# Mutational analysis of an antibody Fv against an HTH domain-containing protein

The starting design is an antibody Fv modelled against an HTH domain-containing protein, mostly along a helical surface that mixes hydrophobic and charged side chains.

Target sequence: MTGTDPTTDSADGALAAATADDPATGLRAVRSLRVLADRLETLQVGRARELGWSWQDIADALGVSRQAVHQKHHRRD

Starting design: VH: EVQLVESGGGLVKPGGSLKLSCAASGFTFSDYYMSWVRQTPEKRLEWVAMINQDGSDTYYPDSVKGRFTISRDNAKNTLYLQMSSLRSEDTAMYYCARDNELGGSDYWGQGTLVTVSS VL: DIQMTQSPASQSASLGESVTITCLASQTVSSFLAWYQQKPGKSPQLLIYAASTLADGVPSRFSGSGSGTKFSFKISSLQAEDFVSYYCQQVLFLPYTFGGGTKLEIK

Co-folded model of the target and the binder:
Amino acid sequence: MTGTDPTTDSADGALAAATADDPATGLRAVRSLRVLADRLETLQVGRARELGWSWQDIADALGVSRQAVHQKHHRRD
Amino acid sequence: EVQLVESGGGLVKPGGSLKLSCAASGFTFSDYYMSWVRQTPEKRLEWVAMINQDGSDTYYPDSVKGRFTISRDNAKNTLYLQMSSLRSEDTAMYYCARDNELGGSDYWGQGTLVTVSS
Amino acid sequence: DIQMTQSPASQSASLGESVTITCLASQTVSSFLAWYQQKPGKSPQLLIYAASTLADGVPSRFSGSGSGTKFSFKISSLQAEDFVSYYCQQVLFLPYTFGGGTKLEIK
């Protein structure tokens, strides 16, 4: 038996809330996901820099300009 | 290193206003989300405000939304909480906290006490 | 809002024993759960983040596990300084919410 418990799967729960018919519920979930995405970006950019990735490599992975990534994250480097 | 020092607490009447400050040192302040968390006399912990790195986004629970305003001055390494329309249920120890990237608050100040009483 | 139900509210134990504290979330929070210790008269201190990752400097007798809605926090080989209060917090869905706390008391 290798299935996940569907009542505890957070990815499905967060996506379900973000797609709710009630826009108040949906938009609150969208705000939560934006905060999460920003924090995970910061974490992964830091990891990439420690592994020697260039700012251009990071920008390519995020689909944004090198300038935007560098301006947002270089102070932590 | 990392230090967070709150100030500005005190006794205030219902309906009053108060501004809390938090002086940060020992880290690059502008790199972090910051939060205010309060602890009631019953020892319940309540998250009450959060602000992103450059102050462009702020977040509140419904219980304080419209009455509390979080702000930051990155040039002064200072976090603020402007509280207005204070109620007795806002009586609490108010902590300044630095937020971790995976969630949770990894450094807290010692707190500043706010008492709302007639 | 996500309700965090933390149990037990209080627990007695002896030095050297192990205890487990539980938090139940009213909906899934994945692994975005933190555990804090709070000594009397002091601010909370982060022990565990991401459900199971020990914060820097935290002794290995502390551990966390779980994902989704059910989370456990365990202290092995209780020391005198461990008889204080503990809180969980979910940090996925705004507003972030804490459990009601557990006071650990020496027998």

All structures and binding outcomes here are predictions, with no experimental measurement behind them. Numbering is sequential along each chain. Antibody residues are marked VH or VL, and unmarked residues belong to the target.

VH Tyr33, VH Met50 and VH Tyr59 surround Val35, while CDR-H3 reaches Arg39, Thr42, Leu43 and Arg76. VL covers Ala14, Ala17, Ser32 and Leu36. Each variant is built on and compared with the template, the best design so far.

## VH E101P

VH Glu101, in CDR-H3, rests against Thr42 and forms a salt bridge with Arg76. With proline here, predicted target engagement is reduced relative to the template. The variant cannot be placed reliably, perhaps because proline removes the charge pair and constrains the loop.

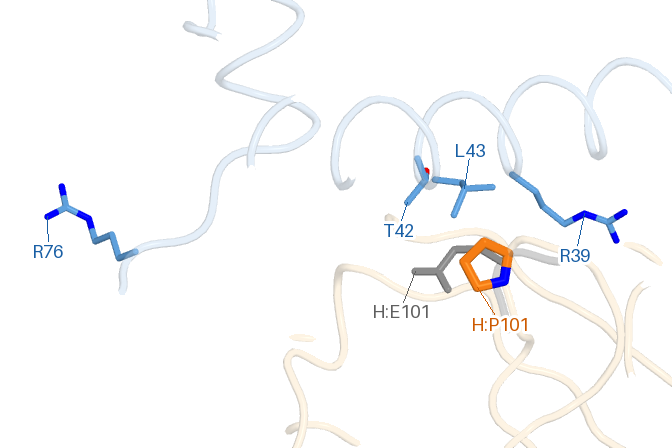
VH E101P is shown with Arg39, Thr42, Leu43 and Arg76, with the old side chain gray, the new one orange and target residues blue. The close-ups each come from a single predicted structure, whose polar contacts are dashed; only those that persist from model to model count as bonds in the text.

## VL V29F

VL Val29, in CDR-L1, has no persistent contact with the target. V29F leaves the modelled hold about as it was. Phenylalanine makes no lasting contact either, so its bulk apparently adds little. Elsewhere, VL Leu92 gains Leu36 and VH Met50 loses Val35.

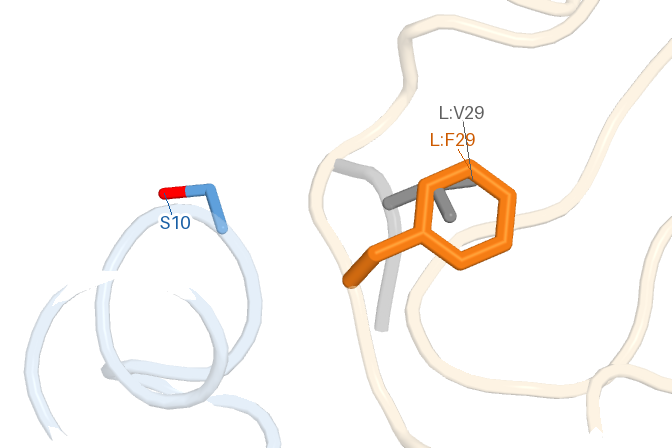
VL V29F is shown with Ser10.

## VH L102K

VH Leu102, in CDR-H3, lies against Leu43. Our model suggests that L102K has little effect on recognition. Lysine keeps the contact, probably through the hydrocarbon part of its side chain. The salt bridge from VH Asp99 to Arg39 disappears, while new contacts include a hydrogen bond from VH Gln53 to Asp38.

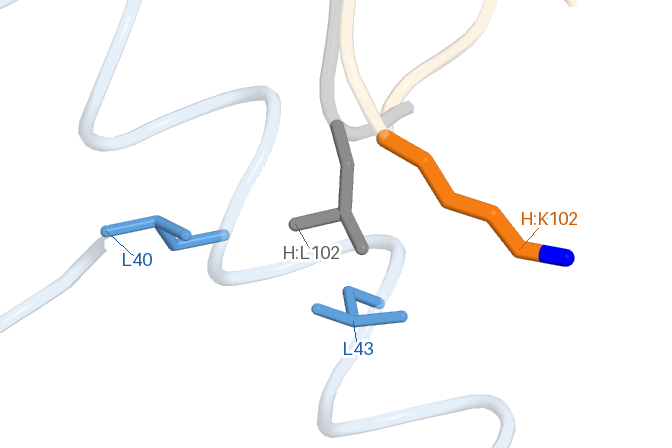
VH L102K is shown with Leu40 and Leu43.

## VL F93W

VL Phe93, in CDR-L3, covers Ala14 and Ala17. Tryptophan improves predicted engagement, and this variant becomes the template. The new ring touches Ala14, Ala29, Ser32 and Leu33, spanning two helical segments. The small side chains there probably leave room for the larger indole to bury more nonpolar surface.

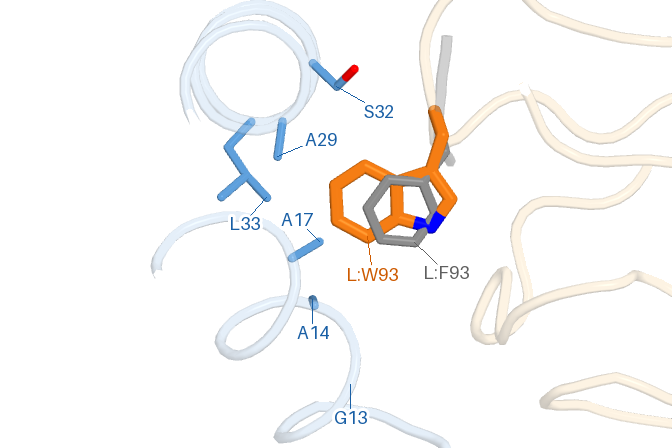
VL F93W is shown with Gly13, Ala14, Ala17, Ala29, Ser32 and Leu33.

## VH Y33L with VH T58E

VH Tyr33, in CDR-H1, contacts Val35 and Asp38 and hydrogen-bonds to the latter. VH Thr58, in CDR-H2, bonds to Arg31 through its backbone. Together, the mutations leave the predicted hold much looser. VH Glu58 keeps the backbone bond, but VH Leu33 only grazes Val35. Loss of the tyrosine's ring and hydroxyl is a plausible cause, although this variant cannot separate the two mutations.

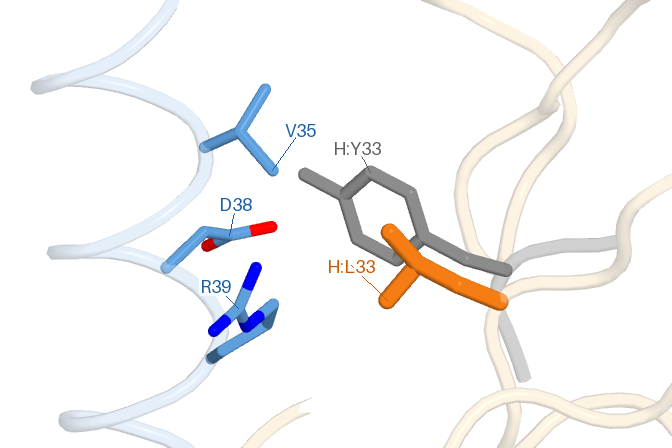
VH Y33L is shown with Val35, Asp38 and Arg39.

## VH D31S

VH Asp31, in CDR-H1, leans on Arg76 and hydrogen-bonds to it through the backbone. The model suggests that D31S enhances recognition, and the mutation joins VL F93W in the template. Serine keeps both interactions, so the contacts do not explain the gain. A small neutral residue may be cheaper to bury than a carboxylate that forms no salt bridge.

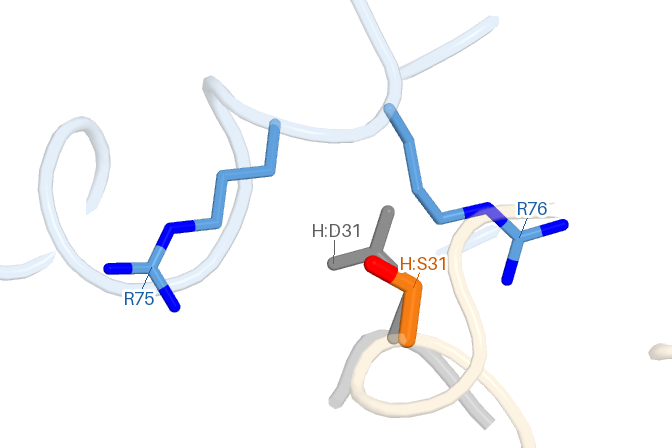
VH D31S is shown with Arg75 and Arg76.

## VH E101R with VL Y96I

In this template, VH Glu101 touches Thr42 and Leu43 and pairs with Arg76. VL Tyr96, in CDR-L3, brushes Val35 and Arg39. Computed engagement falls sharply with the two mutations, and no dependable binding geometry emerges. An arginine facing Arg76 would replace attraction with repulsion, but the lost aromatic ring may also contribute.

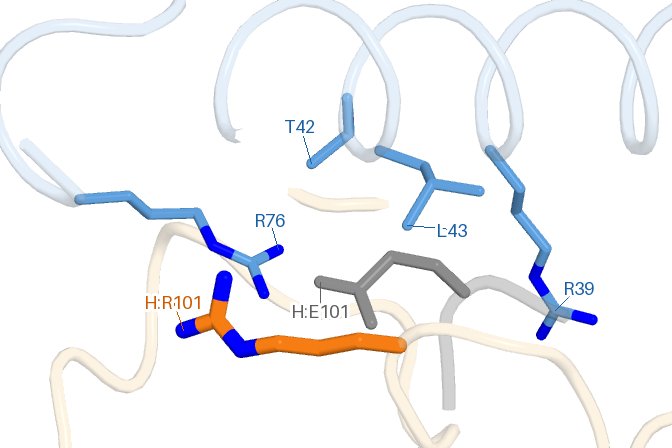
VH E101R is shown with Arg39, Thr42, Leu43 and Arg76, with the variant superimposed on the template's pose.

## VH Y33L

VH Tyr33 now contacts Val35, Asp38 and Arg39, and still hydrogen-bonds to Asp38. Y33L alone leaves the modelled hold far looser. Leucine touches Asp38 and Arg39 but loses Val35 and the hydrogen bond. The Fv repositions, and VH Ser31 and VH Tyr32 come away from Arg76. This mutation could therefore account for the earlier loss with VH T58E.

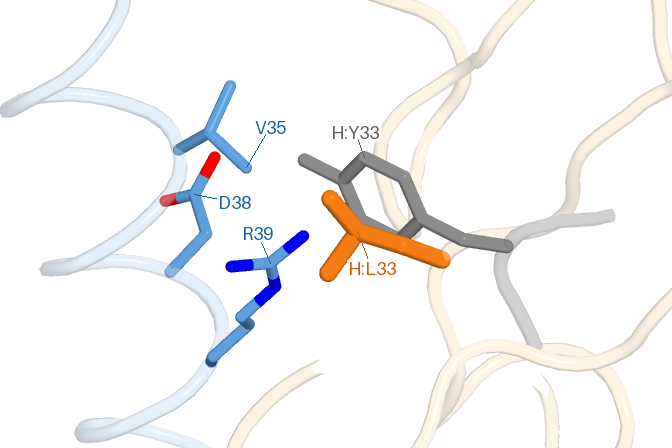
VH Y33L is shown with Val35, Asp38 and Arg39.

## VH L102K on the updated template

VH Leu102 still rests against Leu43. The model again suggests that lysine leaves recognition essentially unchanged. The Leu43 contact persists, VH Glu101 gains Arg39, and VH Gln53 loses its bond to Asp38. The position seems exposed enough to tolerate a charged tip.

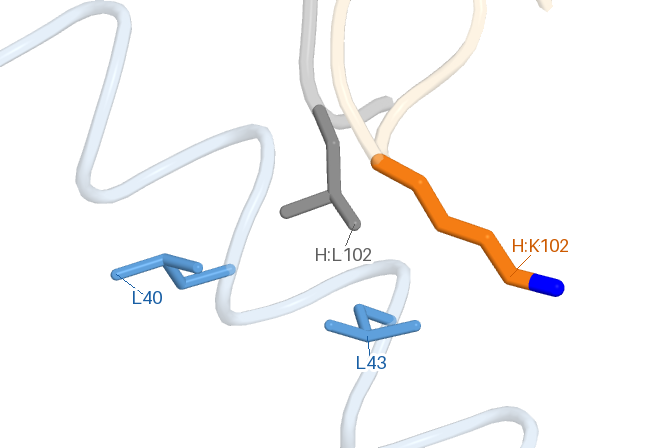
VH L102K is shown with Leu40 and Leu43.

## VH S105F

VH Ser105, in CDR-H3, makes no regular contact with the target. Phenylalanine reduces predicted engagement. The ring finds no partner on the target, and VL Leu94 loses its packing against Ser32. The effect is presumably indirect, perhaps through crowding of the loop.

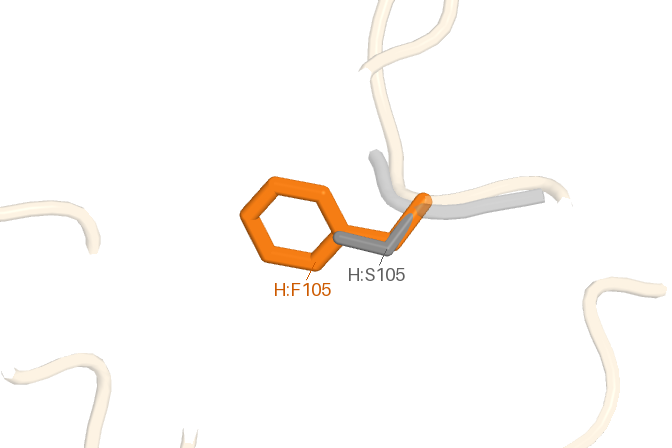
VH S105F is shown, with no target residue close enough to draw.

## VH E101P on the updated template

VH Glu101 spans Thr42, Leu43 and Arg76, with which it forms its salt bridge. E101P again leaves the predicted hold looser. This time a complex can be modelled, in which proline touches Arg39 and bonds to it through the backbone. These contacts apparently do not make up for the three partners lost.

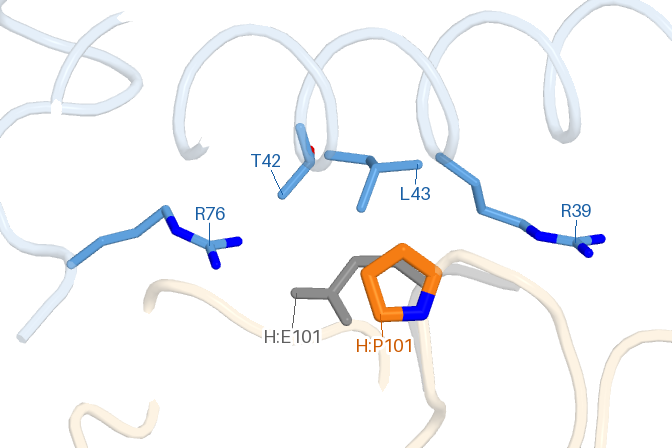
VH E101P is shown with Arg39, Thr42, Leu43 and Arg76.

## VH L102I with VL Y96G

VH Leu102 meets Leu43, and VL Tyr96 lightly touches Val35 and Arg39. Our model suggests that the pair strongly hinders recognition, despite a new salt bridge from VH Asp57 to Arg31. Isoleucine retains Leu43, whereas glycine loses contact with the target. Removing the tyrosine may undermine support for the neighboring loops, but neither mutation is tested alone.

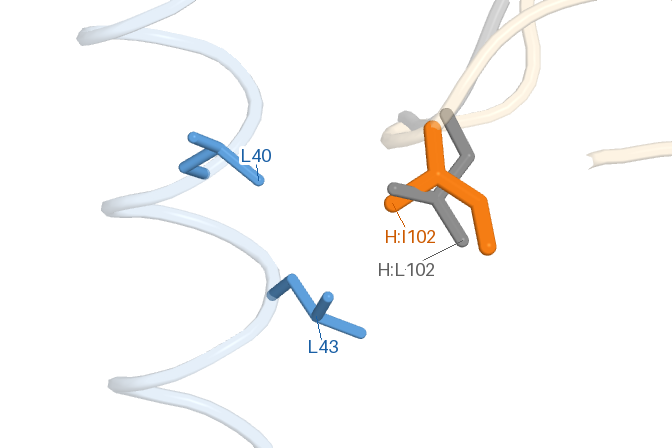
VH L102I is shown with Leu40 and Leu43.

## VH G103D with VL L94Q

VH Gly103, in CDR-H3, just reaches Arg39. VL Leu94, in CDR-L3, sits against Ser32 and bonds to it through the backbone. Predicted engagement is greatly reduced in this variant, which has no reliable placement. Aspartate may strain a turn that needs glycine, or the polar glutamine may pack less well than leucine.

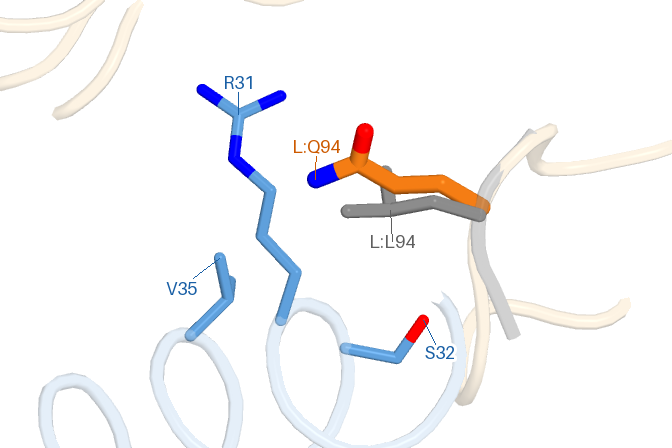
VL L94Q is shown with Arg31, Ser32 and Val35, with the variant superimposed on the template's pose.

## VH G103S

Here serine alone replaces VH Gly103, which has only its marginal contact with Arg39. The modelled hold becomes much looser. Serine makes no lasting contact and the binding geometry changes: VH Leu102 moves from Leu43 to Leu36, VH Met50 leaves Val35, and VH Gln53 releases Asp38. Both substitutions at this position are consistent with a loop that depends on glycine's small size or backbone freedom.

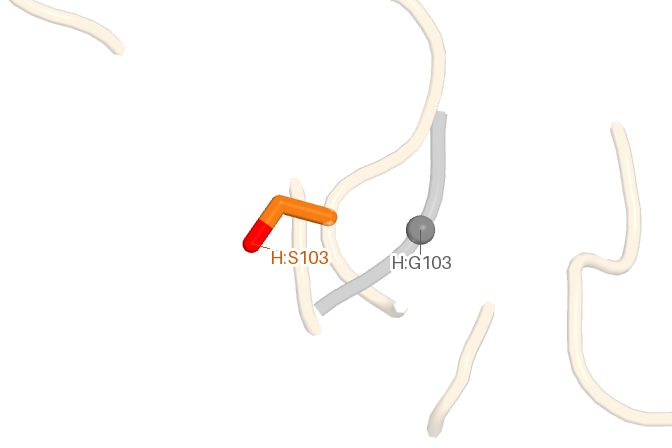
VH G103S is shown with the template superimposed on the variant's pose and no target residue close enough to draw.

## VH Y33W

VH Tyr33 lies across Val35, Asp38 and Arg39, with its hydrogen bond to Asp38. The model suggests that Y33W hinders recognition, though less than leucine does. Tryptophan keeps Val35 and Asp38 but loses Arg39 and the hydrogen bond. Like charges also approach, with VH Asp57 near Asp38 and VH Lys65 near Arg31. An aromatic ring seems to supply only part of what tyrosine provides.

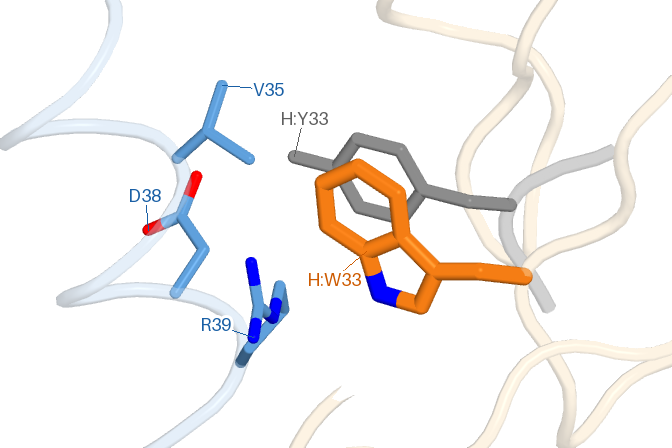
VH Y33W is shown with Val35, Asp38 and Arg39.

## VL T28D with VL F32Y

In CDR-L1, VL Thr28 touches Gly13, a loop residue, and VL Phe32 rests against Leu36. The pair improves predicted engagement, and both mutations are retained. Each new residue keeps the same partner, so the contacts explain neither the gain nor which mutation supplies it. More polar groups may suit the solvent-facing edge of the interface.

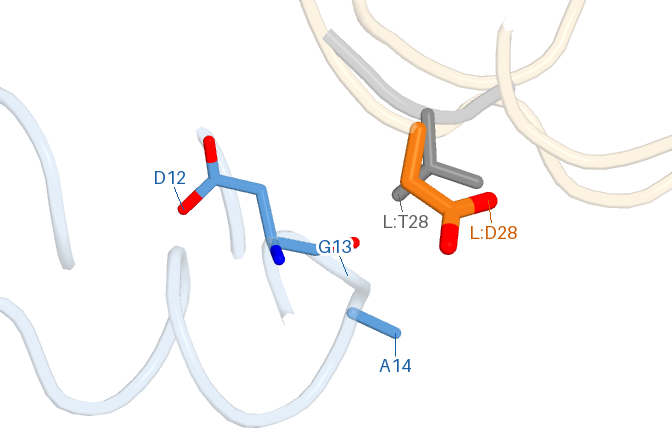
VL T28D is shown with Asp12, Gly13 and Ala14.

## Final design

The best design carries VH D31S, VL T28D, VL F32Y and VL F93W. It is predicted to bind far better than the starting design, and its interface is modelled with confidence.

Final sequence: VH: EVQLVESGGGLVKPGGSLKLSCAASGFTFSSYYMSWVRQTPEKRLEWVAMINQDGSDTYYPDSVKGRFTISRDNAKNTLYLQMSSLRSEDTAMYYCARDNELGGSDYWGQGTLVTVSS VL: DIQMTQSPASQSASLGESVTITCLASQDVSSYLAWYQQKPGKSPQLLIYAASTLADGVPSRFSGSGSGTKFSFKISSLQAEDFVSYYCQQVLWLPYTFGGGTKLEIK

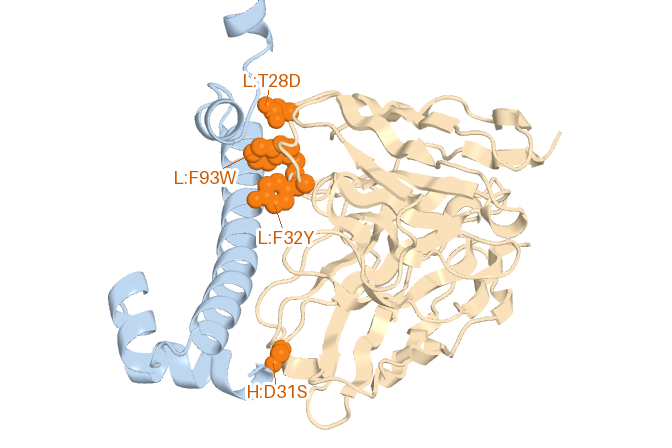
The final complex is shown with the target pale blue, the Fv pale orange and the side chains that differ from the start as orange spheres.

## What the target favors

The predictions favor a large aromatic, VL Trp93, over the patch formed by Ala14, Ala17, Ala29, Ser32 and Leu33, with VL Leu94 beside it at Ser32. At Val35 and Asp38 they favor VH Tyr33, which combines ring packing with a hydrogen bond, flanked by VH Met50, VH Gln53 and VH Tyr59. Arg76 is best served by an acidic side chain at VH 101 and a small neutral one at VH 31. Leu43 accepts either leucine or lysine at VH 102. VL Asp28 near Gly13 and VL Tyr32 against Leu36 are favored as a pair.

The predictions argue against replacing VH Tyr33, VH Glu101 or VH Gly103, and added bulk that misses the target brings no benefit. VL Tyr96 is also prudent to keep, although the evidence comes only from double mutants.